The surface this antibody fragment covers on a DUF6482 family protein from Pseudomonas aeruginosa consists of short strands, the turn between them, neighbouring loops and a little of a helix. None of these designs has been made or assayed, so every structure and every change in binding is a computed prediction.

Target: MNMQDLAGRVQAGHIDALHLVSLEGGIYVLEAQMGGRAYPVEDDLGQPVSLRSVEHARQVLRGLDRVPVSLVS

Starting design: VH: QVQLVESGGGVVQPGRSLRLSCAASGFTFSDYAMHWVRQAPGKGLEWVAVIFKRPSIKYYTDSVKGRFTISRDNSKNTLYLQMNTLRAEDTAVYYCARTLNDDPSVDSFGISVWGKGTTVTVSS VL: DIQMTQSPSSLSASVGDRVTITCRASQSISKYLNWYQQKPGKAPKLLIYAASSLQSGVPSRFSGSGSGTDFTLTISSLQPEDFATYYCQQDYSARWTFGGGTKVEIK

Computed backbone of the complex, before any changes:
């Protein structure tokens, strides 16, 4: 799902959690937990959104505060 | 000794395909994200693609997306680039690249290991 | 994608000169900038990582500075072996981009 879809689904209460999945080399990808399944969050080019830090993730996810964010490996 | 050796370059006509290989040695290949970087004659460096330790996680530069596929075979310590529908603008030296190690104190993905490159020429 | 703009595209200098090369990012990339040196017919060589950290084996006359959008590579006293092309590159995103390069030539 892209960021707009994610925002809409968070507003609708469909997203249980967001996982920051650590890739080797300190880059994170974002997965949305919905209905017991993980869905990659993608940019407008259909590629996974990449994040350089947990702090960067908080800035990108501003306005989605109602959903817990967990770091996973 | 850490080493990357590219192969599979050549001269081909537009619209044809080539597969590049990069043989890795001297490190635990499966623990690293791997990259392709290219350089057209007389031009600058251009990043092409990355494949991560989770090989389903891949990124491409826009000009090659849909035409090129990065892949890896960890059992053979080999990185691949499948190049389909080649165009004249794909003419370049292609480098295999590995970043600085995973040491958290470094906090950088600067490319510390480069192959010698393999040349791809796309011309009629 | 994050655009990296290097300037100048080329410069001429004499041995012993202080040389300054700049790199601008189209958005903040924090400290996640690397500098490379490349000589004709050779693969690039990493000089500086994380904006200001000197790679092992690189002479101390090379230094990097900056954060956010504006970055500088400085060669304090140019040596004959420093005539090369220099590139900046951001690793803030998994989709890396390089600057266009700066060719340093003998005057």
């Amino acid at each position: 799902m892209n960021m707009q879809d994610l925002a809409g689904r968070v507003q609708a209460g469909h997203i249980d959690a967001l996982h920051l999945v650590s890739l080797e080399g300190g880059i994170y990808v974002l997965e949305a937990q919905m209905g017991g399944r993980a869905y990659p969050v993608e940019d407008d080019l259909g590629q996974p959104v990449s994040l350089r830090s947990v702090e960067h993730a908080r800035q990108v996810l501003r306005g989605l505060d109602r959903v817990p964010v967990s770091l996973v490996s | 000794q850490v080493q990357l050796v590219e192969s599979g370059g050549g001269v081909v006509q537009p619209g044809r395909s080539l597969r590049l290989s990069c043989a890795a040695s001297g490190f635990t290949f499966s623990d690293y994200a791997m990259h392709w970087v290219r350089q057209a004659p007389g031009k600058g460096l251009e990043w092409v693609a990355v494949i991560f330790k989770r090989p389903s996680i891949k990124y491409y530069t826009d000009s090659v997306k849909g035409r090129f596929t990065i892949s890896r075979d960890n059992s053979k310590n080999t990185l691949y680039l499948q190049m389909n529908t080649l165009r004249a603008e794909d003419t370049a030296v292609y480098y295999c690249a590995r970043t600085l190690n995973d040491d958290p104190s470094v906090d950088s993905f600067g490319i510390s290991v480069w192959g010698k490159g393999t040349t791809v020429t796309v011309s009629s | 994608d994050i655009q990296m703009t290097q300037s100048p595209s080329s410069l001429s200098a004499s041995v012993g000169d202080r040389v300054t090369i700049t790199c601008r990012a189209s958005q903040s990339i924090s400290k996640y900038l690397n500098w490379y040196q490349q000589k004709p017919g050779k693969a690039p060589k990493l000089l500086i990582y994380a904006a200001s950290s000197l790679q092992s084996g690189v002479p101390s006359r090379f230094s990097g500075s900056g954060s956010g959008t504006d970055f500088t590579l400085t060669i304090s006293s140019l040596q004959p072996e420093d005539f090369a092309t220099y590139y900046c590159q951001q690793d803030y995103s998994a989709r890396w981009t390089f600057g266009g390069g700066t060719k340093v030539e003998i005057k």

Numbering runs sequentially along each chain, without an antibody numbering scheme. Binder residues are marked heavy or light, and all others belong to the target. Each round edits the current lead, initially the starting design, and is compared with it.

What do heavy A33K + heavy F52R do? Predicted affinity decreases, and the starting design stays. The edits put positive charges into CDR-H1 and CDR-H2, but neither design settles into a reliable pose, so contacts cannot explain the result.

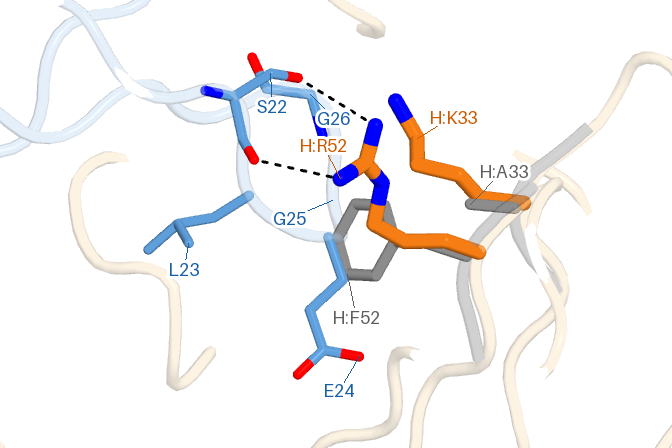
Heavy A33K + heavy F52R near target L23, E24 and G25, with old side chains gray, new ones orange and target residues blue. Here and below, any dashes link polar atoms that lie close in one sampled model; some don't hold up in repeat predictions, and the text doesn't count them.

What follows from heavy D102S? Predicted affinity increases greatly, making this the current lead. A credible pose appears, in which this CDR-H3 serine only grazes E24. Removing a negative charge near that glutamate may relieve repulsion, though the earlier pose is too uncertain to confirm it.

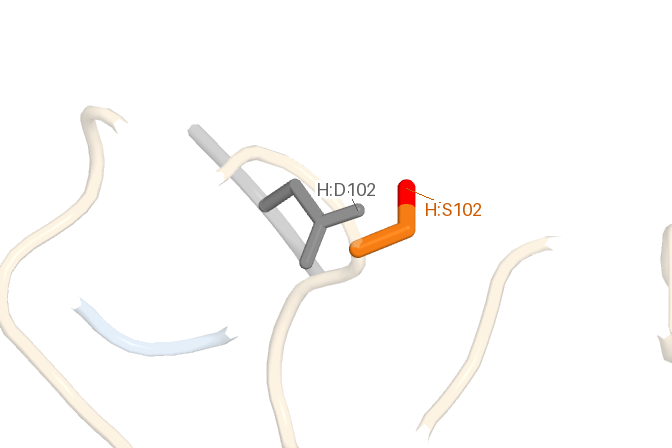
Heavy D102S, with no target residue close enough to draw.

How does heavy K53S fare? Predicted affinity holds steady, and the edit is set aside. In CDR-H2, the lysine rests against E24, whereas serine hydrogen-bonds to it, and both keep a backbone hydrogen bond there. The trade appears even.

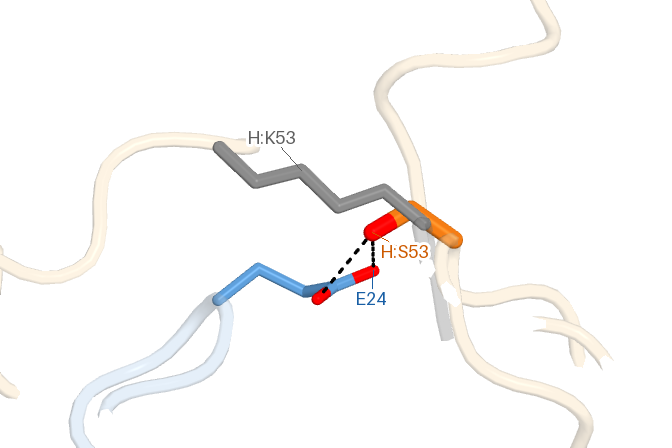
Heavy K53S beside target E24.

What about heavy K53S + heavy Y59F? Predicted affinity increases, and both edits are kept. Serine alone made no difference, which points to phenylalanine or the pairing. Without its hydroxyl, the CDR-H2 ring still lies against P48 and S50 but loses Q47 and a hydrogen bond to the P48 backbone. Heavy K65 also loses its bond to L45, while heavy P104 meets E24 and light R95 meets Q47. These mixed changes offer no clear explanation.

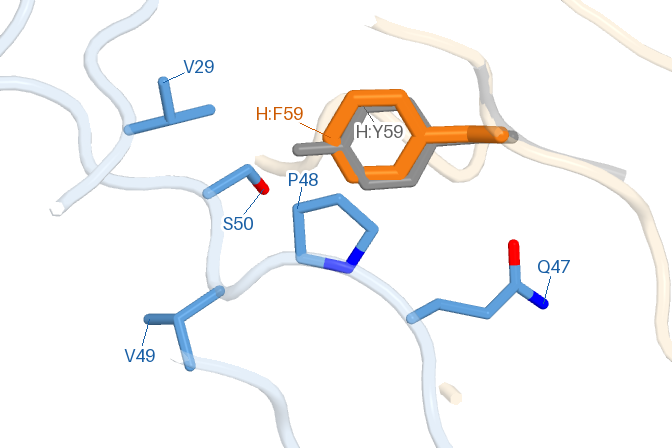
Heavy Y59F near target Q47, P48 and S50.

What comes of heavy D31S + heavy F109L? The pair increases predicted affinity and joins the current lead. Heavy position 31 only brushes E24 either way, but another nearby negative charge is gone. In CDR-H3, leucine keeps phenylalanine's contacts with E24 and G25 and adds I27, a suitable hydrophobic partner. Either edit could be responsible.

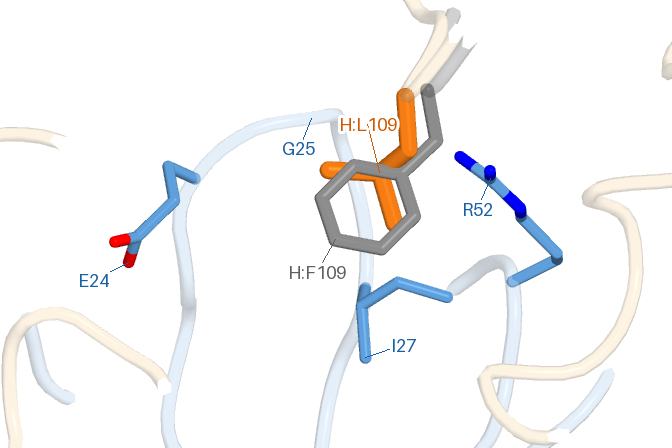
Heavy F109L near target E24, G25 and I27.

Where does heavy V106P lead? Predicted affinity is essentially unchanged, so it is not adopted. Valine has no lasting target contact, and proline just skims G25. Heavy D103 gains a backbone-to-backbone hydrogen bond with G25, without evident benefit.

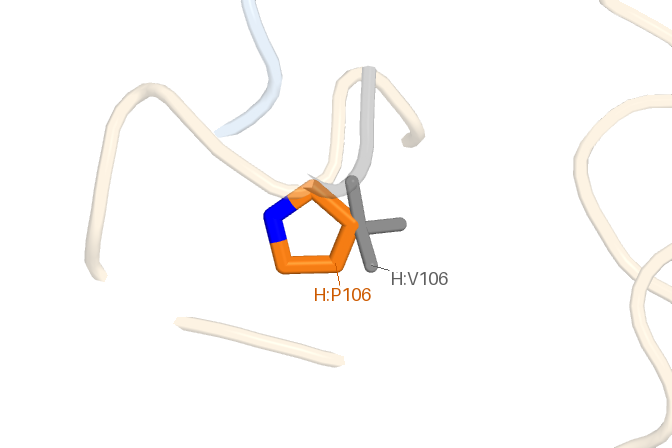
Heavy V106P, with no target residue close enough to draw.

What happens with heavy L109P + light Y32R + light R95S? Predicted affinity decreases sharply, and all are discarded. Proline gives up E24 and I27, and heavy S108 loses its backbone bond to G25. The new CDR-L1 arginine bonds to the G25 backbone but puts positive charge beside R52. In CDR-L3, serine forfeits the salt bridge to D43. The harm could come from any of these.

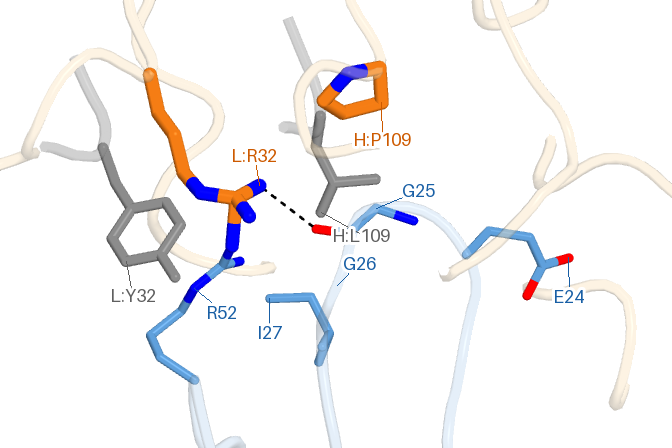
Heavy L109P + light Y32R near target G25, I27 and R52.

How do heavy V106P + heavy G110A + light W96F compare? Predicted affinity increases, and this becomes the current lead. Heavy D103 again bonds to G25, while heavy D107 loses its salt bridge to R52. Proline alone was neutral, and neither of the other positions touches the target steadily, before or after. Contacts leave the gain unexplained, though the edits may help shape the binder's loops.

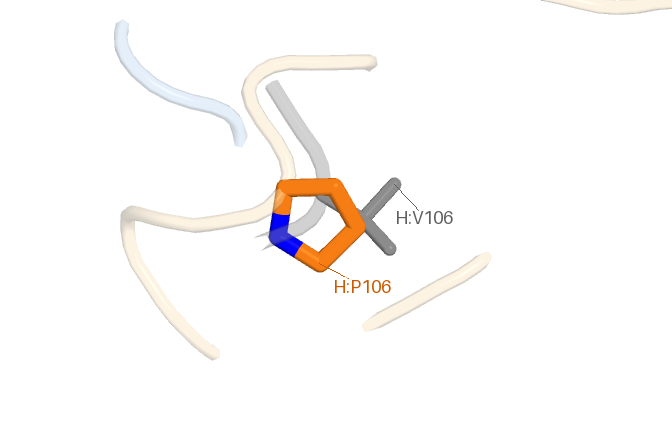
Heavy V106P, with no target residue near enough to appear.

What is the effect of heavy D103Q + light A94H + light R95T? A large decrease in predicted affinity rules them out. Glutamine keeps the backbone bond to G25, and histidine replaces alanine's backbone bond to S50 with a side-chain one. Threonine loses arginine's hold on D43 and Q47, a plausible cause that is not isolated here.

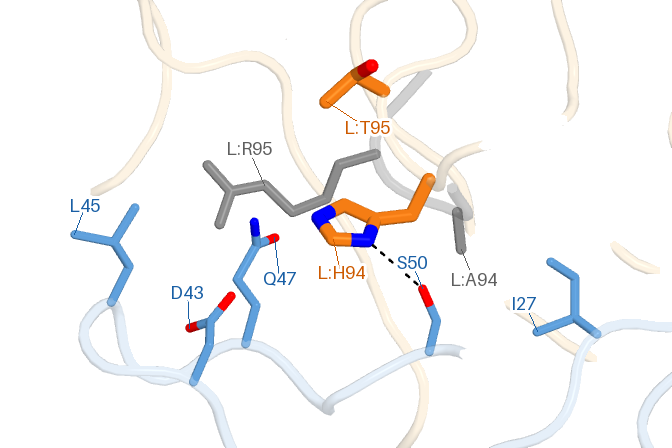
Light A94H + light R95T near target D43, Q47 and S50.

And heavy F52L + light S93A? Predicted affinity decreases steeply, so the current lead stands. Leucine still meets L23 and E24 but misses I27, which the larger ring reaches. Light position 93 grazes S50 either way. Heavy R54 also leaves V21 and light Y92 loses its backbone bond to R52, suggesting a wider loosening.

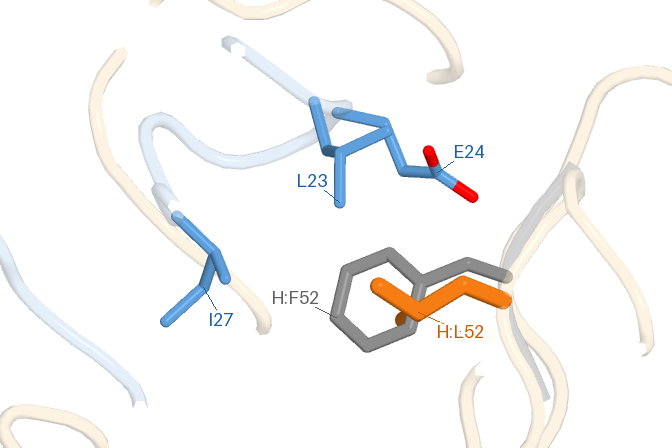
Heavy F52L near target L23, E24 and I27.

What do light Y32S + light Y92Q bring? They decrease predicted affinity and are dropped. Both tyrosines lie against R52, as aromatic rings often do with arginine. Serine hardly reaches it, while glutamine keeps contact but loses H56 and the backbone bond to R52. Thinner packing here probably contributes.

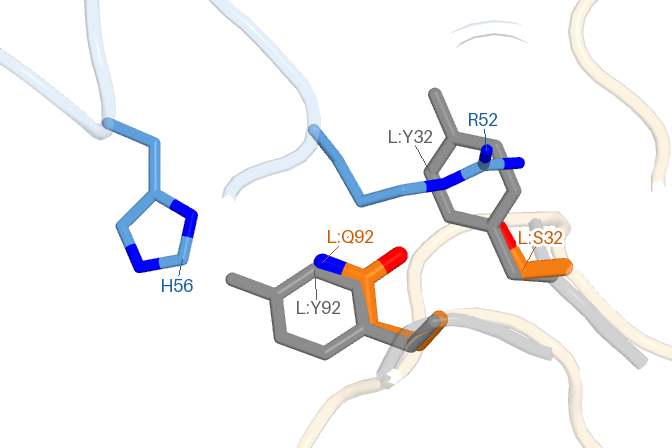
Light Y32S + light Y92Q beside target R52 and H56.

How does the design respond to heavy F59Y + heavy S108T + heavy L109G? Predicted affinity decreases, and none is retained. Tyrosine regains Q47 and the P48 backbone bond, and threonine preserves the backbone bond to G25. Glycine has no side chain to cover I27, and light R95 loses its bridge to D43. These losses may outweigh the restored contacts.

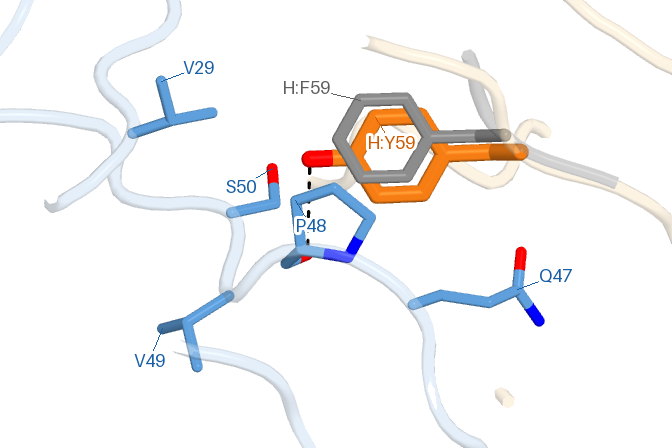
Heavy F59Y near target Q47, P48 and S50.

What changes with heavy S53G + heavy L109K? There is a large decrease in predicted affinity, and the current lead remains. Glycine keeps only the backbone bond to E24. Lysine still covers G25 and I27 but brings positive charge near R52, where repulsion is likely. Some new hydrogen bonds form, but those from heavy S108 to G25 and the light R95 bridge to D43 disappear.

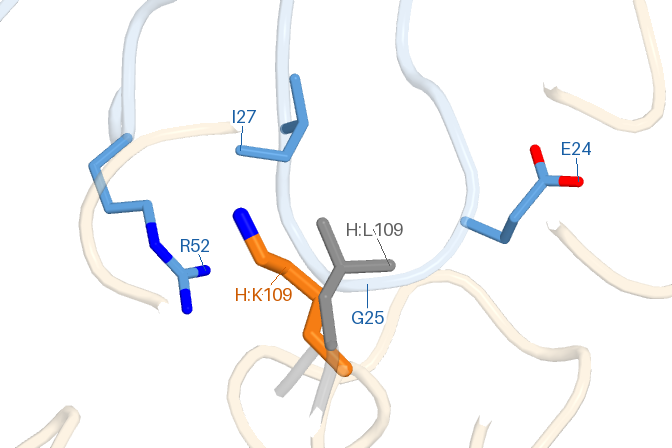
Heavy L109K near target G25, I27 and R52.

What results from heavy F59Y + light R95P? Predicted affinity decreases greatly, and the pair is discarded. Tyrosine again bonds to the P48 backbone, but proline loses D43 and Q47, and light Y92 loses its backbone bond to R52. Proline removes a charge and may also distort CDR-L3.

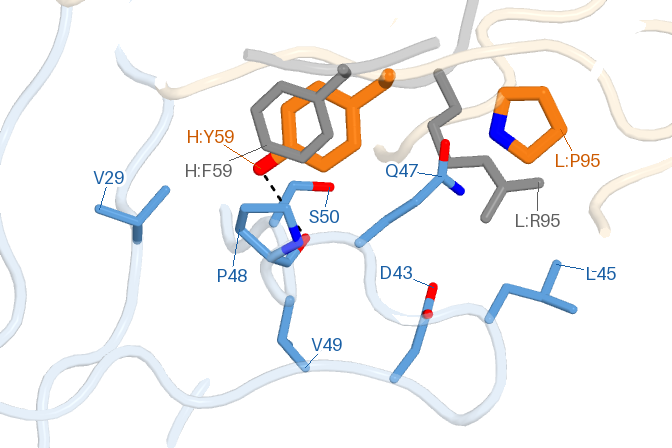
Heavy F59Y + light R95P near target D43, Q47 and P48.

How about heavy F59Y + light D91S? The combination decreases predicted affinity sharply and is not kept. Tyrosine adds its P48 bond, while serine retains the backbone bond to R52 but cannot form aspartate's salt bridge. Light Y32 leaves R52 and light A94 loses its bond to S50, so that bridge may steady its neighbours.

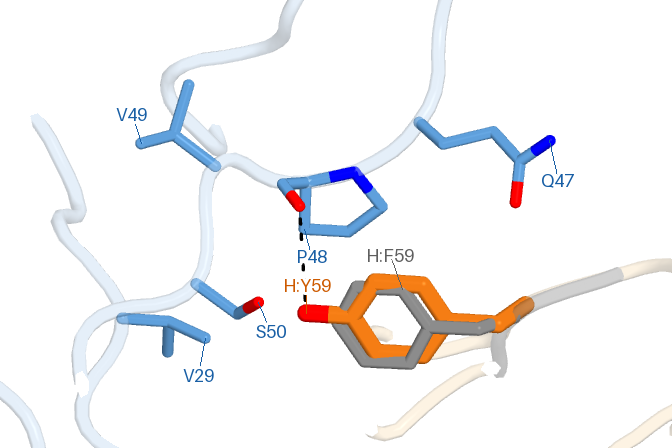
Heavy F59Y beside target P48 and S50.

What do heavy S53Y + light Y32I + light S93G produce? Predicted affinity decreases by a wide margin, leaving the current lead in place. Tyrosine trades serine's side-chain bond to E24 for packing on L23 and E24 and a bond to the S22 backbone. Isoleucine still meets R52, and glycine grazes I27 instead of S50. Heavy F52 leaves I27 and heavy R54 leaves L23, so the bulky ring may displace its neighbours.

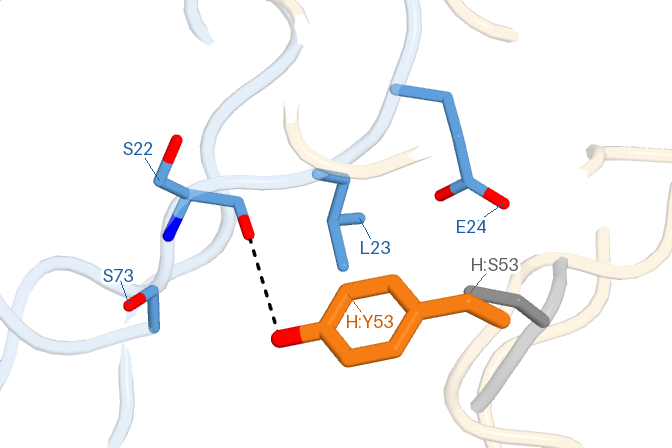
Heavy S53Y near target S22, L23 and E24.

What happens with heavy S102P + heavy P106F? Predicted affinity stays about level, and the edits are not adopted. The new side chains only skim E24, G25 and G26. Heavy D107 regains its bridge to R52 as heavy D103 loses its bond to G25, apparently an even exchange.

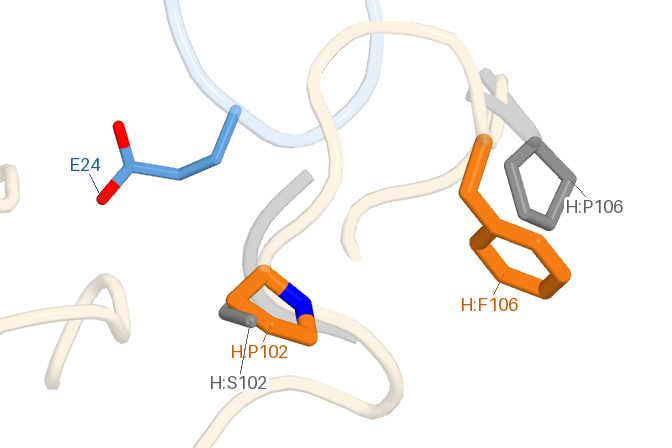
Heavy S102P + heavy P106F near target E24.

The best design overall carries heavy D31S + K53S + Y59F + D102S + V106P + F109L + G110A, together with light W96F. It has a confidently modelled interface and far higher predicted affinity than the start.

Final design: VH: QVQLVESGGGVVQPGRSLRLSCAASGFTFSSYAMHWVRQAPGKGLEWVAVIFSRPSIKFYTDSVKGRFTISRDNSKNTLYLQMNTLRAEDTAVYYCARTLNSDPSPDSLAISVWGKGTTVTVSS VL: DIQMTQSPSSLSASVGDRVTITCRASQSISKYLNWYQQKPGKAPKLLIYAASSLQSGVPSRFSGSGSGTDFTLTISSLQPEDFATYYCQQDYSARFTFGGGTKVEIK

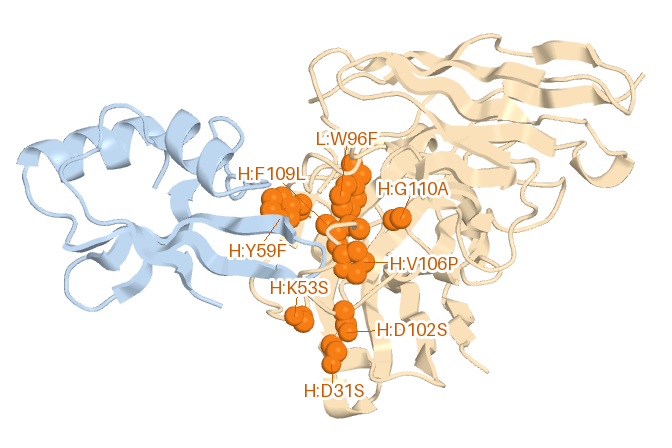
The final complex, with the target pale blue, the binder pale orange and side chains changed from the start shown as orange spheres.

The predictions favor hydrophobic cover for L23 and I27, supplied by heavy F52 and heavy L109, and a phenylalanine at heavy 59 over P48 and S50. Near E24 they favor an uncharged residue at heavy 102, the clearest single-edit lesson, and accept a small hydrogen-bonding serine at heavy 53. CDR-H3 grips G25 and G26 through its backbone, with some freedom in side chains.

On the light chain, they favor acidic light D91 and the aromatic light Y32 and light Y92 around R52, with basic light R95 facing D43. Most of these preferences are inferred from combined edits. They argue against negative charge crowding E24, positive charge beside R52, losing the light chain's salt bridges, and uncovering I27.